The target is a protein-tyrosine-phosphatase from Alteromonadales.

Target sequence: MSAHPYDVLSLNNGANIIFTPCPGTKTQNLADSIATLKAADTHMLLSLMPQKELEKNNVESINSECKKHDITWFHLPINDDEAPKQPFTSSWNTHKTDILQAIQQKQTIAIHCKGGTGRTGLMAALILNSAGYTKEEVYSLVQSIRPKALTIELQKEYFNNFEV

Starting minibinder: QPVVLSAAARAALRRALRNGAYFRSSDPEIQREYMFLRRIILANNRRGSRASRARRRRRRRRRQ

Predicted structure:
């Protein structure tokens, strides 16, 4: 088994959300990991690791690898085990219309942090809630794939108070 | 079939599947469990619906 791991949530309108750990940090190098995500029909990749965390894991080239595959790349950094703050808030406000349009257009959005669980699950929850799922539905969907997502108190509180 | 997902994950999956969500995994063992649980949950939904209709028909007969 050598392919980059991922899990897909398919929504009732036909859009997909992929939960995945950091490309290039598991079984495949960065280039091959992005190719695997492209083969999974990824249109847009959201990276949640702050710049220094990307550098520490030697995956700074993730944007250029996405460009090779015509994958739109957005950077929405969240510190590990923390609630989002700046610069996440500015980046979300800048990109949320494009993210939600991708959902409306039935496209596939991949989301990663380091492990593909806590921060990834939180980002997926914000997208789903903004796309019209109730918070209760969002907990059910996200925790089906990542049972420990939305269990860290600061992240749970952020999501529970999140207003669309 | 062996169960890979925790009880909490299985409960959350049941709720999501009733609402029309669908799940895939690149891991063959997890993918098999998603497919297995999906088949069981859909079968139970059909069985529950039939039981409810049968119960309503029996109530109507008793009132007649």
């Amino acid at each position: 088994m050598s392919a980059h791991p991922y899990d897909v949530l398919s929504l009732n309108n036909g859009a997909n959300i992929i939960f995945t750990p950091c490309p290039g940090t598991k079984t495949q190098n960065l280039a091959d990991s992005i190719a695997t995500l492209k083969a999974a029909d990824t249109h847009m990749l959201l990276s949640l690791m702050p710049q220094k965390e990307l550098e520490k894991n030697n995956v700074e080239s993730i944007n250029s690898e996405c460009k090779k595959h015509d994958i739109t790349w957005f950077h929405l950094p969240i510190n590990d085990d923390e609630a989002p703050k700046q610069p996440f808030t500015s980046s979300w406000n800048t990109h949320k219309t494009d993210i939600l349009q991708a959902i409306q257009q039935k496209q596939t959005i991949a989301i990663h942090c380091k492990g593909g669980t806590g921060r990834t699950g939180l980002m997926a929850a914000l997208i789903l809630n903004s796309a019209g799922y109730t918070k209760e539905e969002v907990y059910s969907l996200v925790q089906s794939i990542r049972p420990k997502a939305l269990t860290i108190e600061l992240q749970k509180e952020y999501f529970n108070n999140f207003e669309v | 079939q062996p169960v890979v997902l925790s009880a909490a994950a299985r409960a959350a999956l049941r709720r999501a599947l009733r609402n029309g969500a669908y799940f895939r995994s690149s891991d063959p063992e997890i993918q098999r469990e998603y497919m297995f649980l999906r088949r069981i949950i859909l079968a139970n939904n059909r069985r529950g619906s039939r039981a409810s209709r049968a119960r309503r028909r029996r109530r109507r007969r008793r009132r007649q």

All structures and outcomes here are computed predictions, and none has been tested by experiment.

The first mutant has leucine in place of Ala9, in the binder's first helix, and serine in place of Tyr34, in its second. The modelled complex appears less stable than that of the parent, the best design so far. Neither has a reliable placement on the target, so contacts cannot explain the difference, and the starting design stays.

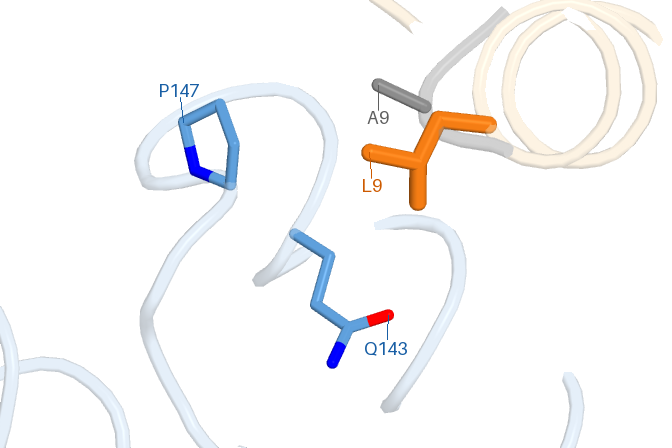
Leucine in place of Ala9 near target Gln143 and Pro147, with the old binder laid onto the new pose, the old side chain gray, the new one orange and target residues blue. Each close-up shows one of several predicted models, with close polar atoms joined by dashes; the text goes by what most predictions agree on, which may be fewer bonds.

With leucine in place of Arg24, in the binder's strand, binding is predicted to be worse. There is still no trustworthy pose to interpret, and the substitution is dropped.

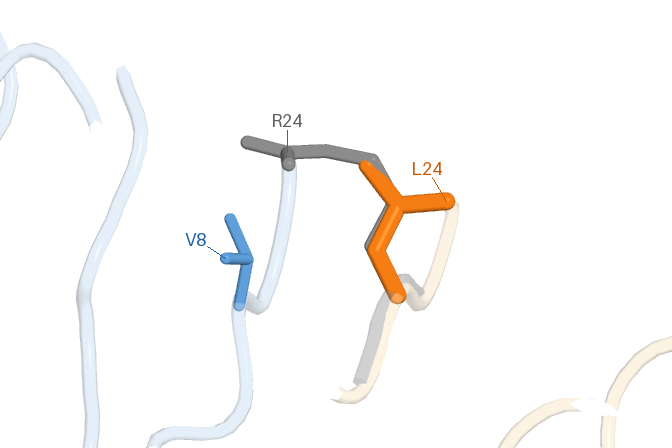
Leucine in place of Arg24, beside target Val8.

Taken alone, serine in place of the binder's Tyr34 is expected to give weaker binding. Serine is therefore unfavorable even without Leu9, though the uncertain pose hides the reason. Tyr34 stays.

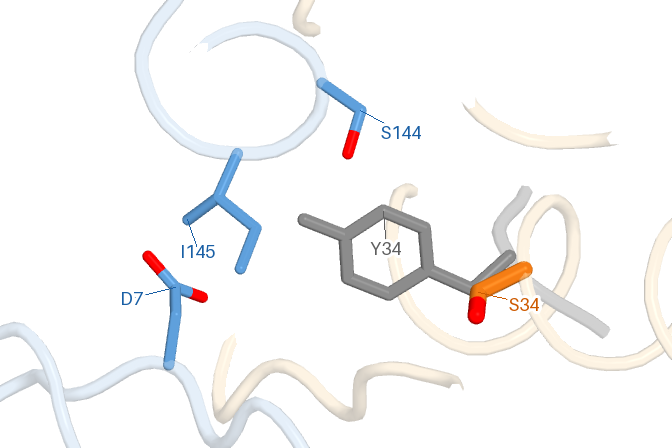
Serine in place of Tyr34, with target Asp7, Ser144 and Ile145.

Next comes lysine in place of Ala12, in the first helix, and the result is a tighter predicted binder than the parent. The design now settles into a credible pose. Lys12 lies against target Gln143 and hydrogen bonds to it, and also makes a backbone hydrogen bond to Ser144. A long side chain with a polar tip probably reaches this polar target helix as alanine cannot. This mutant becomes the parent.

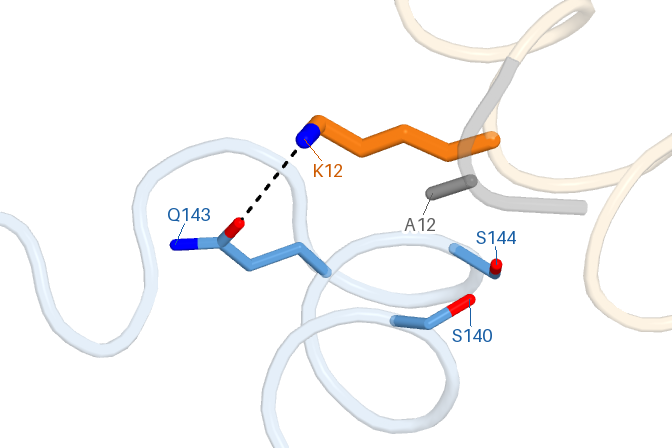
Lysine in place of Ala12, with target Ser140, Gln143 and Ser144.

Carrying leucine in place of Ala21 and asparagine in place of Ser26, in the loops flanking the binder's strand, the modelled complex appears less stable. In the parent, Ala21 only grazes the target, while Ser26 rests against target Tyr6 and hydrogen bonds with its backbone. The mutant has no dependable pose and is set aside. Disturbing the serine's close fit is a plausible cause, but either substitution could be responsible.

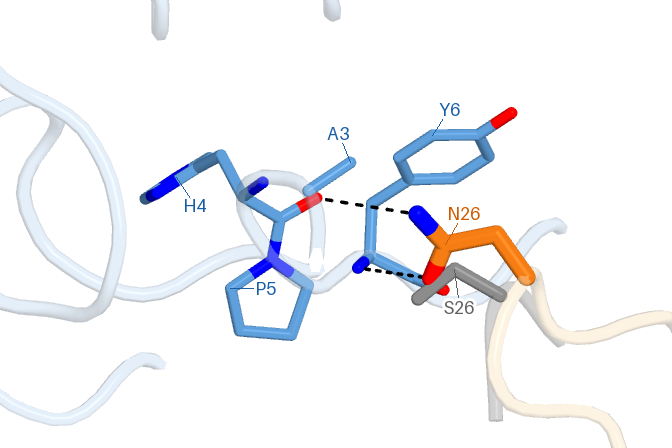
Asparagine in place of Ser26, with target Ala3, His4, Pro5 and Tyr6.

For the mutant with leucine in place of Phe23, in the binder's strand, predicted binding is far worse. The parent's ring sits against target Leu9, Ser144 and Ile145, bridging a strand and a helix, and without it the pose becomes uncertain. Leucine is also hydrophobic, so shape seems to matter here. The parent keeps Phe23.

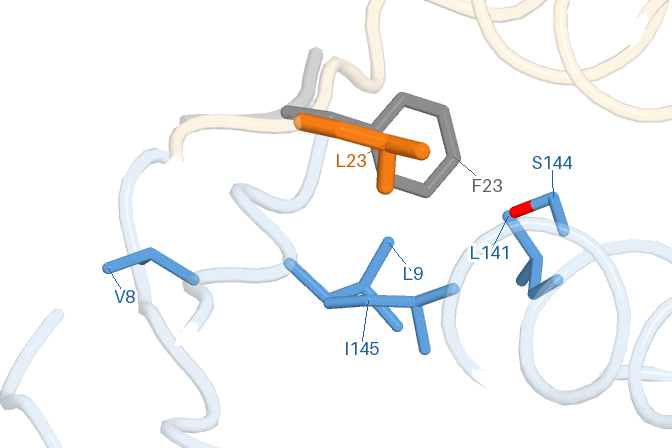
Leucine in place of Phe23, with target Val8, Leu9, Leu141, Ser144 and Ile145.

With arginine in place of Ala9, the binder is expected to hold the target more strongly. Alanine only brushes target Pro147. Arginine lies along Ser144, Ile145 and Pro147 and hydrogen bonds to the backbone of Ser144 and Ile145. The end of a helix exposes carbonyl oxygens, which likely suit arginine's hydrogen bond donors. Elsewhere, binder Arg15 gains a salt bridge with target Glu136. Arg9 is carried forward.

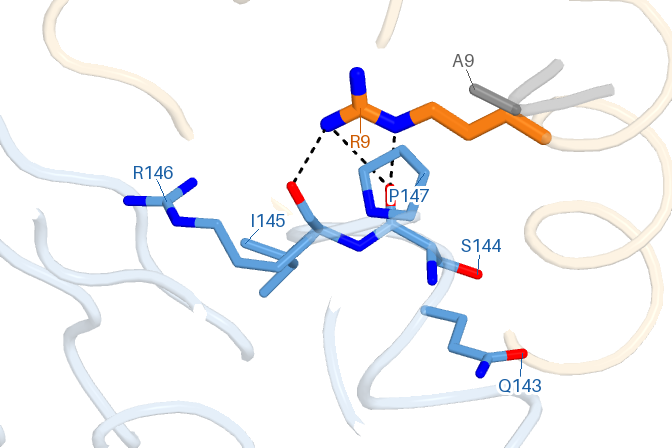
Arginine in place of Ala9, with the target stretch from Gln143 to Pro147.

The next mutant combines glutamine in place of Arg9, valine in place of Ala21, lysine in place of Arg24 and phenylalanine in place of Tyr34. It is predicted to be a far looser binder than the parent. No reliable pose remains, and the set is discarded. Losing arginine's hold on the target helix is a reasonable suspect, since Ala21 and Tyr34 hardly meet the target and Arg24 pairs with target Val8 through its backbone, but no substitution is isolated.

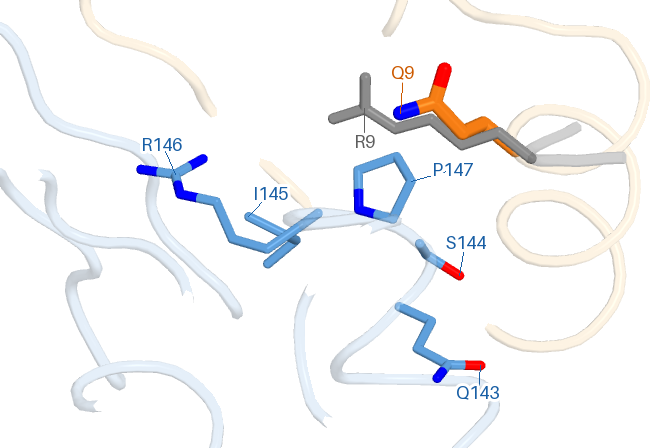
Glutamine in place of Arg9, with the target stretch from Gln143 to Pro147.

With histidine in place of Ala21 and alanine in place of Asn44, the modelled complex appears far more stable. Where Ala21 only skims the surface, His21 nestles among target Leu11, Asn12, Tyr133 and Leu141 and hydrogen bonds to Tyr133. A polar ring seems well matched to this partly greasy, partly polar site. Binder position 44, in the second helix, makes no lasting contact either way, so histidine is the likelier contributor, though it is not tested alone. Binder Ser26 also gains contact with target Pro5, while Lys12 and Leu13 lose backbone hydrogen bonds and Arg15 loses its salt bridge. Both substitutions are kept.

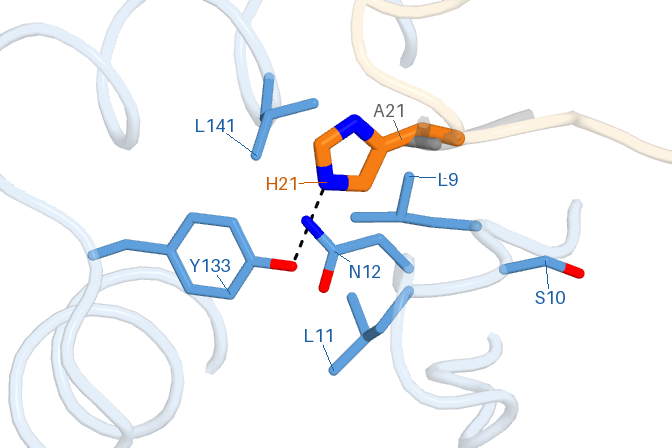
Histidine in place of Ala21, with target Leu11, Asn12, Tyr133 and Leu141.

For a mutant with leucine in place of Asn19, valine in place of Phe23, lysine in place of Arg24 and glutamate in place of Ile40, predicted binding is better. Leu19, in the first helix, turns a glancing contact with target Asn12 into a backbone hydrogen bond. Binder His21 shifts its hydrogen bonding from Tyr133 to the side chain and backbone of Asn12. Val23 keeps contact with target Ile145 but gives up Leu9, Lys24 pairs with Val8 as arginine does, and Glu40, in the second helix, has no steady contact. Valine's liking for strands may explain why it is tolerated where leucine is not, although the parents differ. All four are carried forward, and none can claim the gain alone.

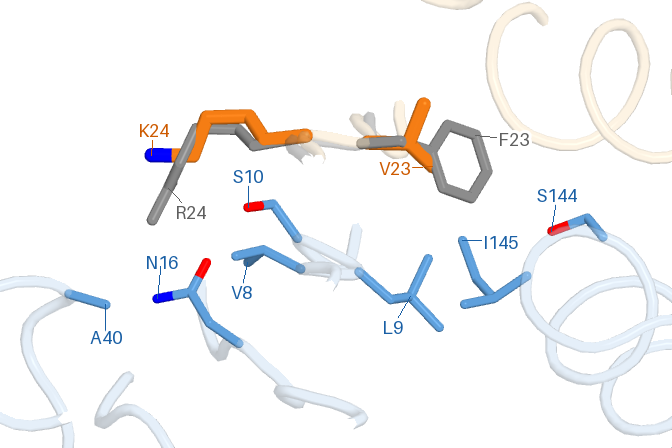
Lysine in place of Arg24 and valine in place of Phe23, with target Val8, Leu9, Ser10, Ser144 and Ile145.

With phenylalanine in place of His21, the binder is computed to bind far more weakly. The new ring touches the same target residues, plus Leu9, but cannot form the hydrogen bonds to Asn12. Filling this site is apparently not enough without histidine's polar nitrogens. His21 stays.

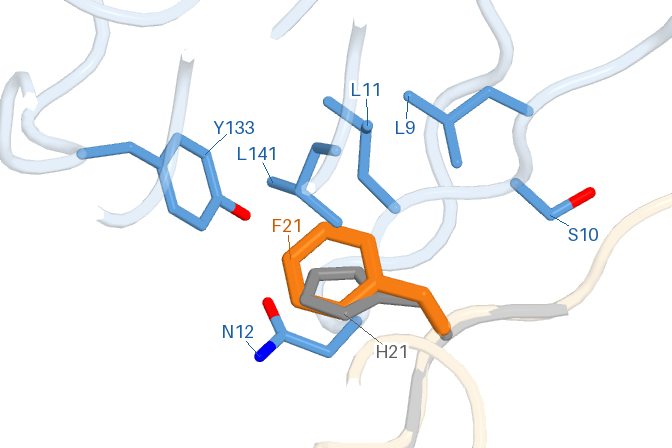
Phenylalanine in place of His21, with target Leu9, Leu11, Asn12, Tyr133 and Leu141.

Now come arginine in place of Lys12, alanine in place of Arg15, valine in place of Tyr22 and leucine in place of Ile30, and together they give a looser predicted binder. Arg12 adds a hydrogen bond to target Gln143, Ala15 loses a faint contact with Glu137, and position 30, in the second helix, still just grazes Asp7. In the strand, Val22 keeps its backbone pairing with target Ser10 but no longer rests against it. Binder His21 also loses its bond to the Asn12 side chain, and Lys24 its packing against Val8. The losses seem to outweigh the gain, and the parent stands.

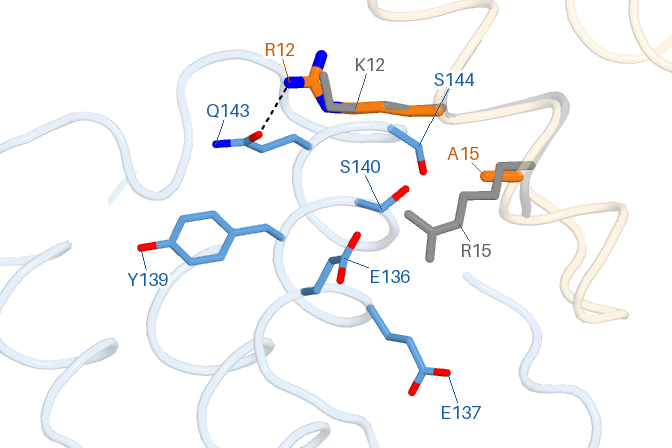
Arginine in place of Lys12 and alanine in place of Arg15, with target Glu136, Glu137, Ser140, Gln143 and Ser144.

Carrying only arginine in place of Lys12, the modelled complex appears about as stable as the parent's. Both side chains lie along target Ser140, Gln143 and Ser144, and arginine's added hydrogen bond to Gln143 brings no clear benefit. Either long, basic residue seems to serve, and lysine stays.

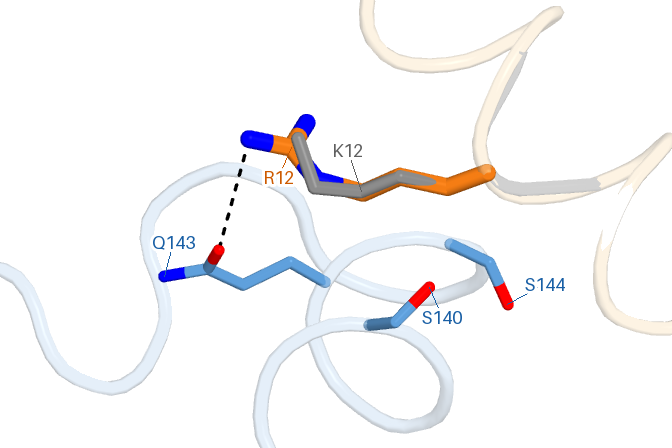
Arginine in place of Lys12, with target Ser140, Gln143 and Ser144.

For valine in place of Tyr22 by itself, predicted binding is far worse. Backbone pairing with target Ser10 survives, but the packing against it goes, as does binder His21's bond to the Asn12 side chain. Tyrosine may both cover the target strand and steady its neighbor, and it is retained. The contacts do not explain why the earlier combination containing Val22 suffers less.

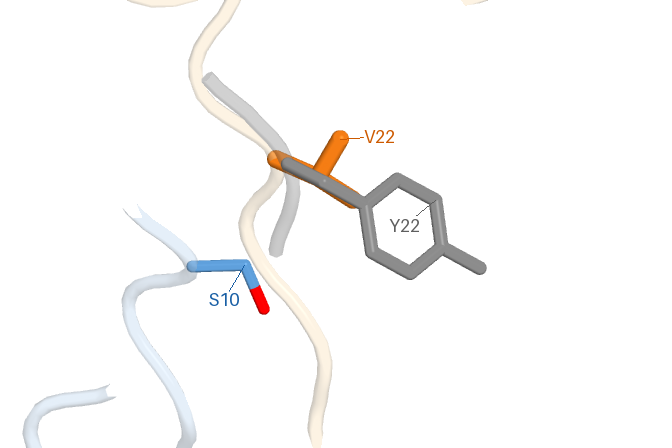
Valine in place of Tyr22, beside target Ser10.

The mutant with proline in place of Ala7 and valine in place of Tyr22 is expected to bind far more weakly. Ala7 has no steady contact with the target, yet this time the pose itself becomes unreliable. Proline may disturb the first helix, but valine alone already causes a large drop. Neither is kept.

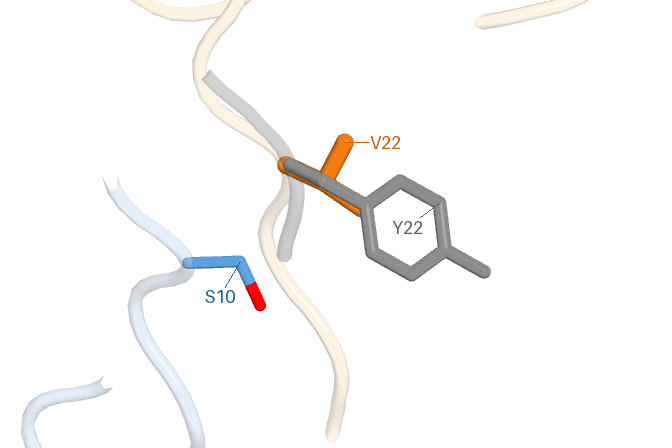
Valine in place of Tyr22 in the mutant that also carries Pro7, beside target Ser10.

Putting aspartate in place of Arg15, in the first helix, gives a far looser predicted binder than the parent. Arginine only brushes target Glu137 and Ser140, and aspartate retains just the touch on Ser140. A negative charge near Glu136 and Glu137 is probably repelled, which may shift the binder: Arg9 no longer lies against target Ser144, and His21 trades its bond to the Asn12 side chain for one to Tyr133. Arg15 stays.

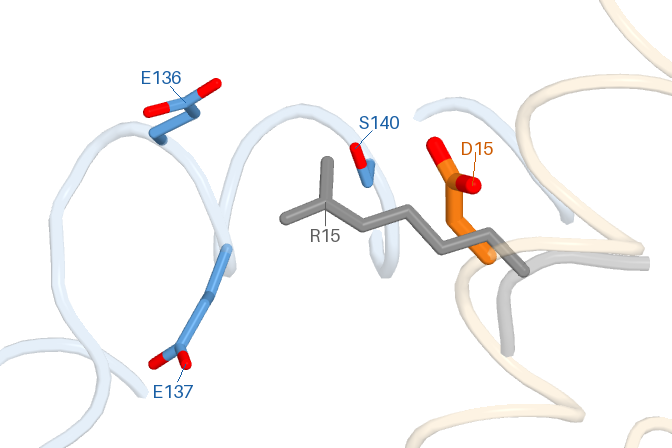
Aspartate in place of Arg15, with target Glu136, Glu137 and Ser140.

The best design overall carries Arg9, Lys12, Leu19, His21, Val23, Lys24, Glu40 and Ala44. It has a confidently modelled interface and is predicted to bind far better than the starting design.

Final sequence: QPVVLSAARRAKLRRALRLGHYVKSSDPEIQREYMFLRREILAANRRGSRASRARRRRRRRRRQ

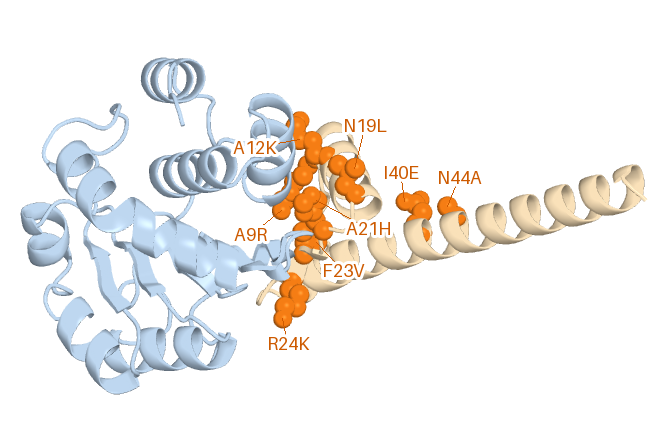
The whole final complex, with the target pale blue, the binder pale orange and side chains that differ from the start as orange spheres.

Against this target, the predictions favor a binder that pairs with a target strand while reaching onto the neighboring helix. Binder positions 22, 24 and 26 bond backbone to backbone with target Ser10, Val8 and Tyr6, and Ser25 hydrogen bonds to Asp7. The favored side chains along this stretch are tyrosine at 22, phenylalanine or valine at 23 against target Ile145, lysine or arginine at 24 and, less certainly, serine at 26. At 21, the preference is for histidine, a ring that both fills the site by target Leu11, Tyr133 and Leu141 and hydrogen bonds there.

On the binder's first helix, the predictions favor long, basic side chains: arginine at 9 for the backbone at the end of the target helix, lysine or arginine at 12 along its polar face, and arginine at 15 near its glutamates. They argue against aspartate at 15, a purely hydrophobic ring at 21 and valine at 22, and, in the earlier parents, against leucine at 23 or 24 and serine at 34.